Side-chain changes in a minibinder for methylmalonyl-CoA epimerase

The target is a bacterial methylmalonyl-CoA epimerase, an enzyme that interconverts the two epimers of methylmalonyl-CoA. The site spans strands, helices and loops, and it mixes hydrophobic side chains with histidines, glutamates and lysines.

Target sequence: MLPDKDCILDHVAIAVSDLEKSIKIYEDLGLTFAAEREVVESQAVTTAFAAIDENAHIELLCPYGEDGPIHKYIAKKGEGIHHLCFKVPDVEKKAKELRDKGYVLLYDKASMGAGNCLVNFIHPKSTGGVLIEISQKL

The binder has 73 residues and meets the target through two helices and their connecting loop.

Starting binder sequence: NERLRRRLERRLRQLLRDFQEVFDAFEEMFEEEAAKGGDELSPEAEDEFWAFLARFLIFNQNLRFVQRQLAAL

Everything said here about structures and binding comes from computational prediction rather than measurement. Each variant is made from, and compared with, the incumbent, meaning the best design so far. Mutations are always in the binder, and target residues are labelled as such.

1. F30→L with L57→I raises predicted affinity greatly. In the first helix, the smaller L30 lies against target K72, whereas phenylalanine met target K76. In the second, I57 keeps leucine's partners, target H82, H83 and F121. Binder F23 gains contact with target P69 and binder L53 with target H82, while salt bridges from D47 to target K125 and from R68 to target E38 disappear. A better nonpolar fit may outweigh those losses, but neither mutation can be credited alone. Both are carried forward in the new incumbent.

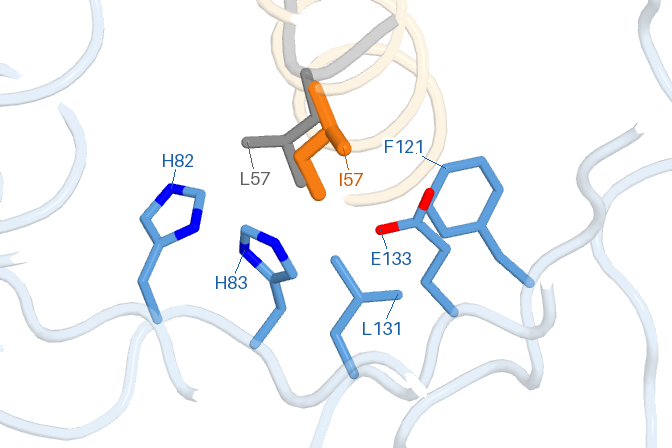
L57→I, with the old side chain gray, the new one orange, and target H82, H83, F121, L131 and E133 blue. The close-ups each come from a single predicted structure, whose polar contacts are dashed; a bond that most other predictions lack is treated as absent in the text.

2. E27→I with L63→M leaves predicted affinity about the same, and the incumbent stays. In the first helix, E27 forms a salt bridge with target K72 but sits near the like-charged target D67. Isoleucine still touches the lysine while removing both attraction and repulsion, which may cancel. In the second helix, M63 meets target V40 as leucine does.

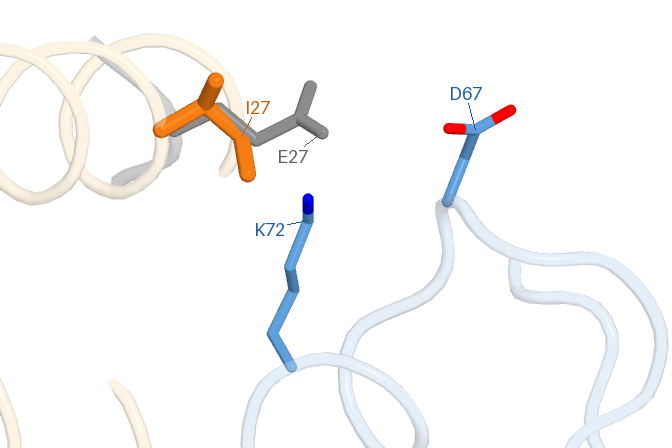
E27→I beside target D67 and K72.

3. D39→A with F65→L is predicted to be tolerated, with no gain, and is not kept. Loop position 39 gives up a faint contact with target K76. The F65 ring, in the second helix, covers target A114 and G115, while leucine only grazes the glycine. Binder N62 loses its hydrogen bond to the target A114 backbone, but new links from Q67 to the target V39 backbone and from R68 to target E38 may compensate.

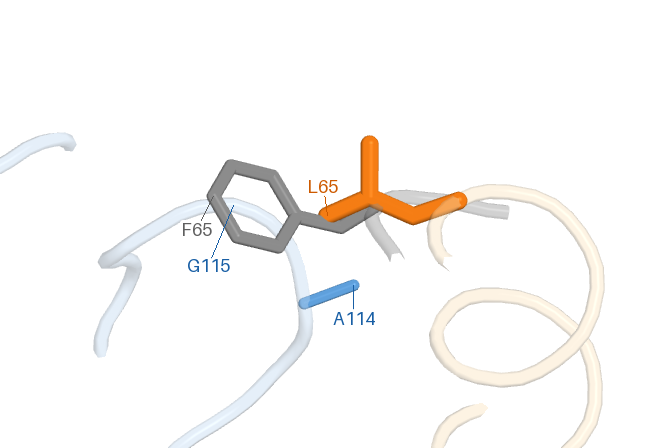
F65→L beside target A114 and G115.

4. L16→E with L41→M makes neither a better nor a poorer predicted binder, so the incumbent stands. In the first helix, E16 rests against target S42, which leucine scarcely reaches. Loop position 41 only brushes target K76 with either side chain. Binder R68 regains its salt bridge and F59 loses contact with target Q43, to no evident net effect.

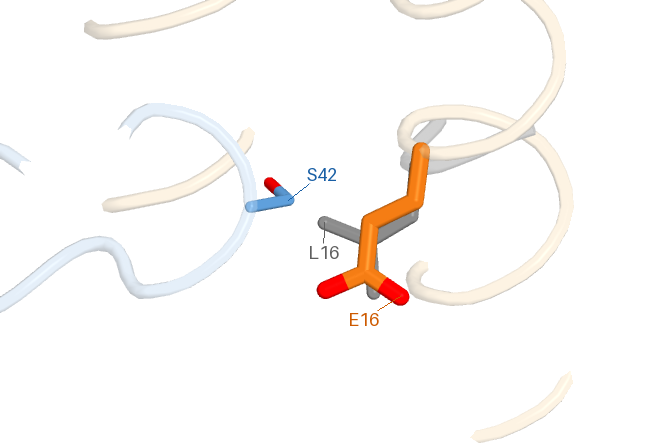
L16→E beside target S42.

5. F19→L with A54→M is predicted to be very damaging and is discarded. In the first helix, F19 touches target Q43 and P69, and leucine trades the proline for target S42. In the second, A54 sits against target F121, and methionine extends to target L106 and Y107 as well. More contact need not mean a better fit: methionine may crowd a close approach, the lost ring may matter, or both.

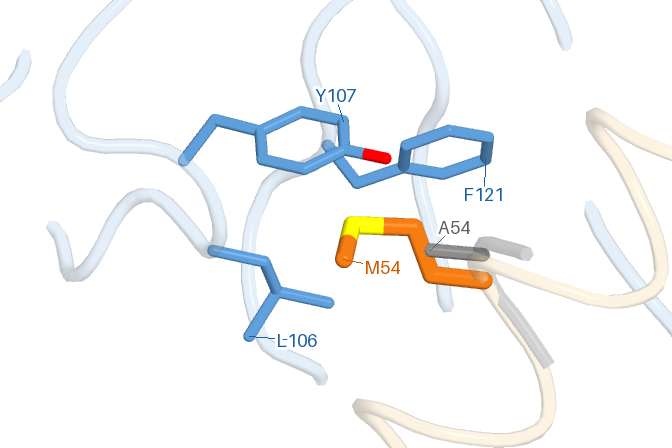
A54→M among target L106, Y107 and F121.

6. R55→A has little effect on predicted affinity and is not adopted. This second-helix position makes only glancing contact with target Y107 before and after, suggesting that arginine's length and charge add little to the interface.

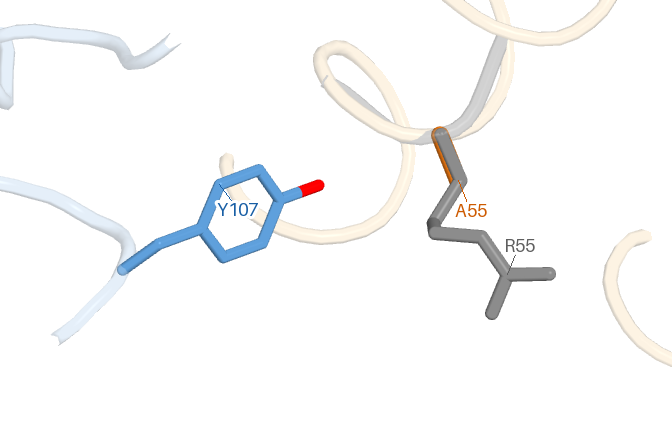
R55→A beside target Y107.

7. With L16→R and D39→L, predicted affinity falls, and both are dropped. Arginine, like leucine, hardly reaches target S42, and L39 loses aspartate's faint contact with target K76. Binder L53 also slips away from target H82. These small changes do not clearly explain the decline, although both mutations make the binder more positive, which might be unfavorable near the target's lysines.

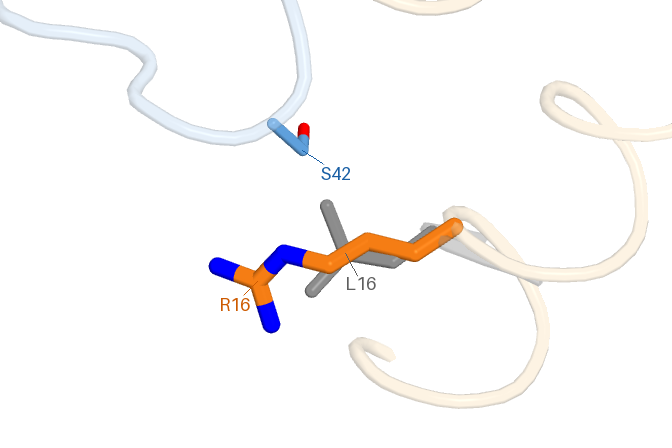
L16→R beside target S42.

8. E27→L is predicted to be neutral, leaving the incumbent in place. Leucine stays against target K72 without the salt bridge or the repulsion from target D67, and binder R68 again pairs with target E38. As with isoleucine in variant 2, the charge at position 27 appears dispensable.

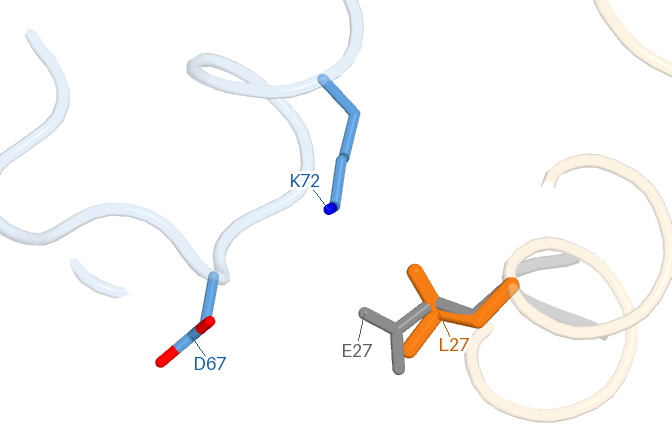
E27→L beside target D67 and K72.

9. L41→M alone leaves predicted affinity essentially level and is not retained. Either side chain just skims target K76. The contact between binder L53 and target H82 is lost here too, so that loss by itself is a weak explanation for a decline in other variants.

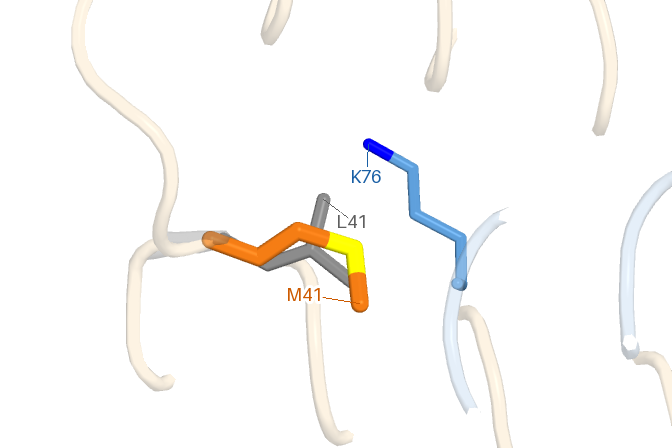
L41→M beside target K76.

10. F23→L with R64→F gives a far poorer predicted binder and is set aside. In the first helix, F23 spreads across target G68, P69 and K72, whereas leucine leaves them and only grazes target Q43. In the second, R64 forms salt bridges with target E38 and E59. Phenylalanine lies against target E38, V40 and F49 but cannot balance the acidic charges. Either loss could account for the result.

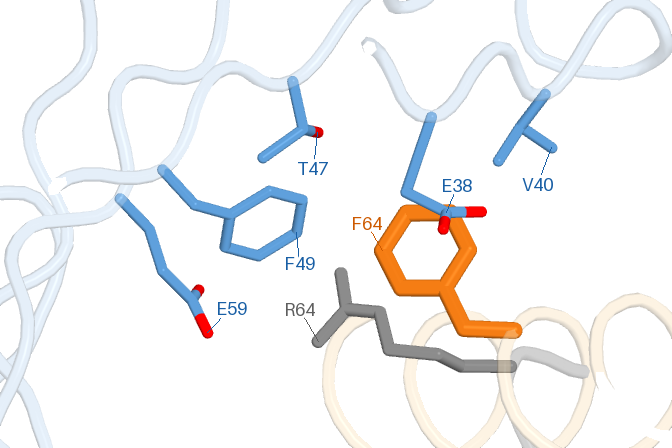
R64→F among target E38, V40, T47, F49 and E59.

11. Combining L53→R with R64→F makes predicted affinity fall steeply, and the incumbent holds. L53, in the second helix, touches target Y73 and H82. Arginine keeps the tyrosine, reaches target L131 and hydrogen-bonds to the target H82 backbone. F64 again lacks the salt bridges and here touches only target E38. Suspicion falls on the mutation shared with variant 10, though R53 may carry its own cost.

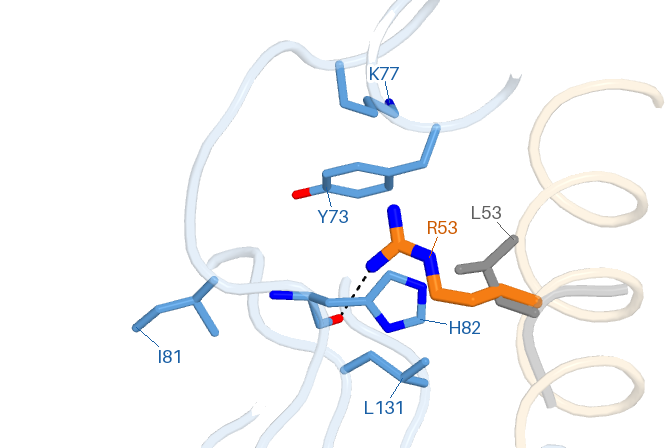
L53→R among target Y73, K77, I81, H82 and L131.

12. R64→M alone is predicted to be damaging and is rejected. Methionine preserves arginine's contact with target E38 and F49 but loses the salt bridges to target E38 and E59. The returning bridge from binder R68 does not make up the difference. Since a long, flexible side chain is not enough, positive charge probably matters at this spot.

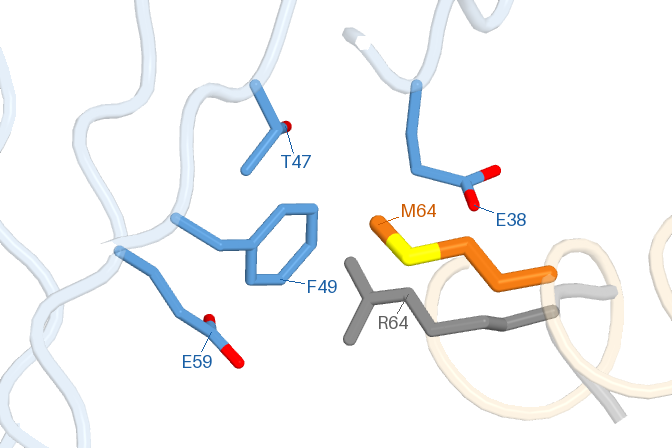
R64→M among target E38, T47, F49 and E59.

13. D39→G brings no appreciable change in predicted affinity and is not carried forward. Contact with target K76 remains marginal even without a side chain, so this loop aspartate seems to contribute little.

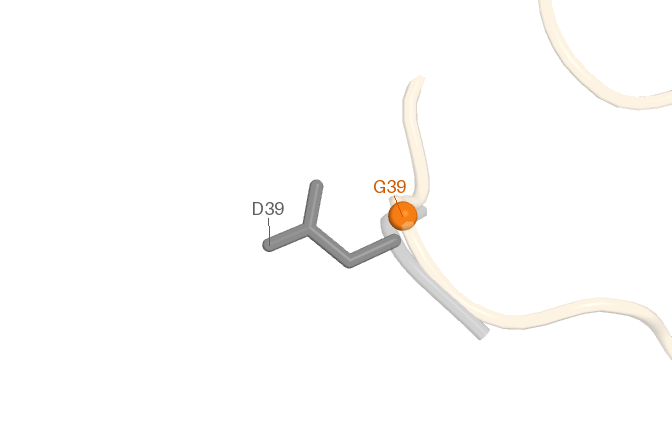
D39→G, with no target residue near enough to be drawn.

14. I57→T with F65→H lowers predicted affinity sharply, and neither is kept. Threonine retains target H83 and F121 but loses target H82. Histidine retains target A114 but loses target G115. Both mutations replace a hydrophobic side chain with a smaller, more polar one. The tolerance of leucine at 65 in variant 3 points toward position 57, but histidine could impose a penalty that leucine does not.

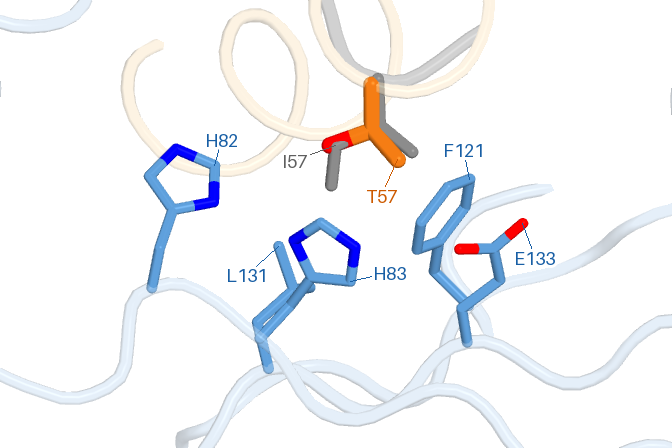
I57→T among target H82, H83, F121, L131 and E133.

15. L53→Q is predicted to be advantageous, and this variant becomes the incumbent. Glutamine stays against target Y73 and replaces leucine's simple contact with target H82 by a hydrogen bond. Binder D47 also recovers its salt bridge with target K125. A neutral amide plausibly suits a position between tyrosine and histidine, whose rings offer polar groups as well as flat surfaces.

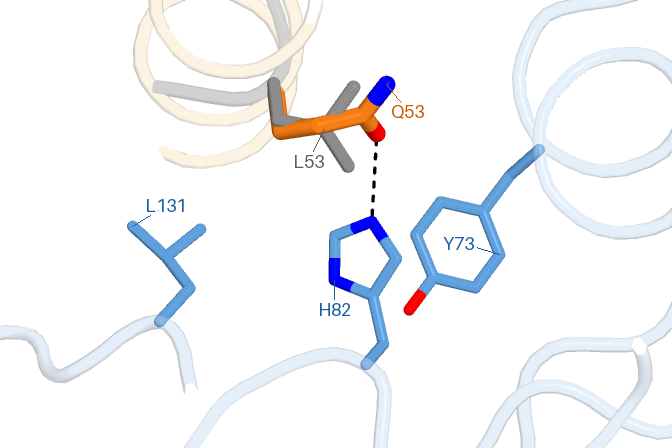
L53→Q among target Y73, H82 and L131.

16. L16→E with L63→I yields a better predicted binder, and both mutations join the incumbent. E16 makes fuller contact with target S42 than leucine does, while I63 keeps target V40. Binder F19 now reaches target S42, and both N60 and the F56 backbone hydrogen-bond to target Q43. In exchange, F52 leaves target P69, F56 leaves target I70, and Q53 loses its hydrogen bond to target H82. The binder may be settling more favorably around target Q43. L16→E brings no gain in variant 4, so the benefit could depend on I63, on the pair, or on having Q53 present.

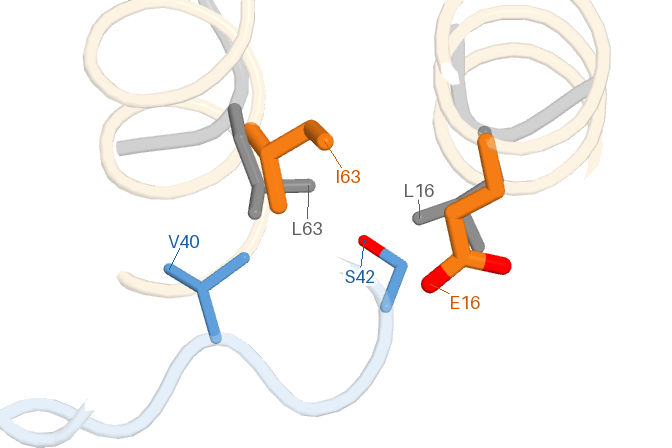
L63→I and L16→E with target V40 and S42.

17. With A51→Q and N62→D, predicted affinity holds roughly steady, and the incumbent is unchanged. Both positions lie in the second helix. Q51 touches target L106 and hydrogen-bonds to its backbone, where alanine hardly reaches. D62 preserves asparagine's hydrogen bond to the target A114 backbone and adds contact with target G113. The cost of removing water from these polar groups may offset the added contacts.

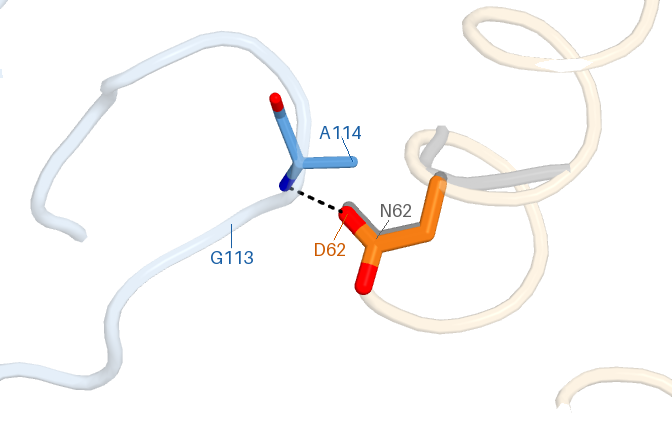
N62→D beside target G113 and A114.

The best design overall is variant 16, which carries L16→E, F30→L, L53→Q, L57→I and L63→I. It is a far better predicted binder than the start, and its interface is modelled with confidence.

Final binder sequence: NERLRRRLERRLRQLERDFQEVFDAFEEMLEEEAAKGGDELSPEAEDEFWAFQARFIIFNQNIRFVQRQLAAL

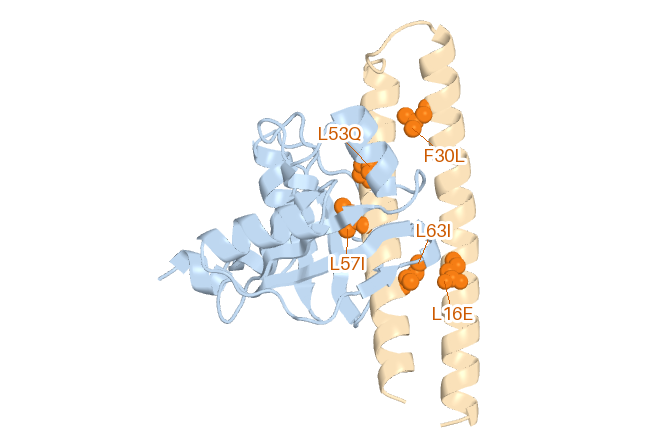
The final complex, with the target pale blue, the binder pale orange and the side chains that differ from the start shown as orange spheres.

For this target, the predictions favor a second helix with a hydrophobic center: I57 against target H82, H83 and F121, a small A54 beside it, and W50 and I58, which are never varied, touching target Y73 and Y107 respectively. Single mutations give the clearest support for glutamine at 53, next to target Y73, and for arginine at 64, facing target E38 and E59. The favored design also places aromatic F19 and F23 around target P69, E16 at target S42, L30 at target K72 and I63 at target V40, though the evidence for these comes from paired mutations.

Positions 27, 41 and 55 accept the substitutions tried without predicted gain, and position 39 accepts small residues. The predictions argue most directly against a nonpolar side chain at 64. With less certainty about the individual cause, they also disfavor losing the rings at 19 and 23, adding bulk at 54, putting polar residues at 57 and 65, and placing arginine at 16 or 53.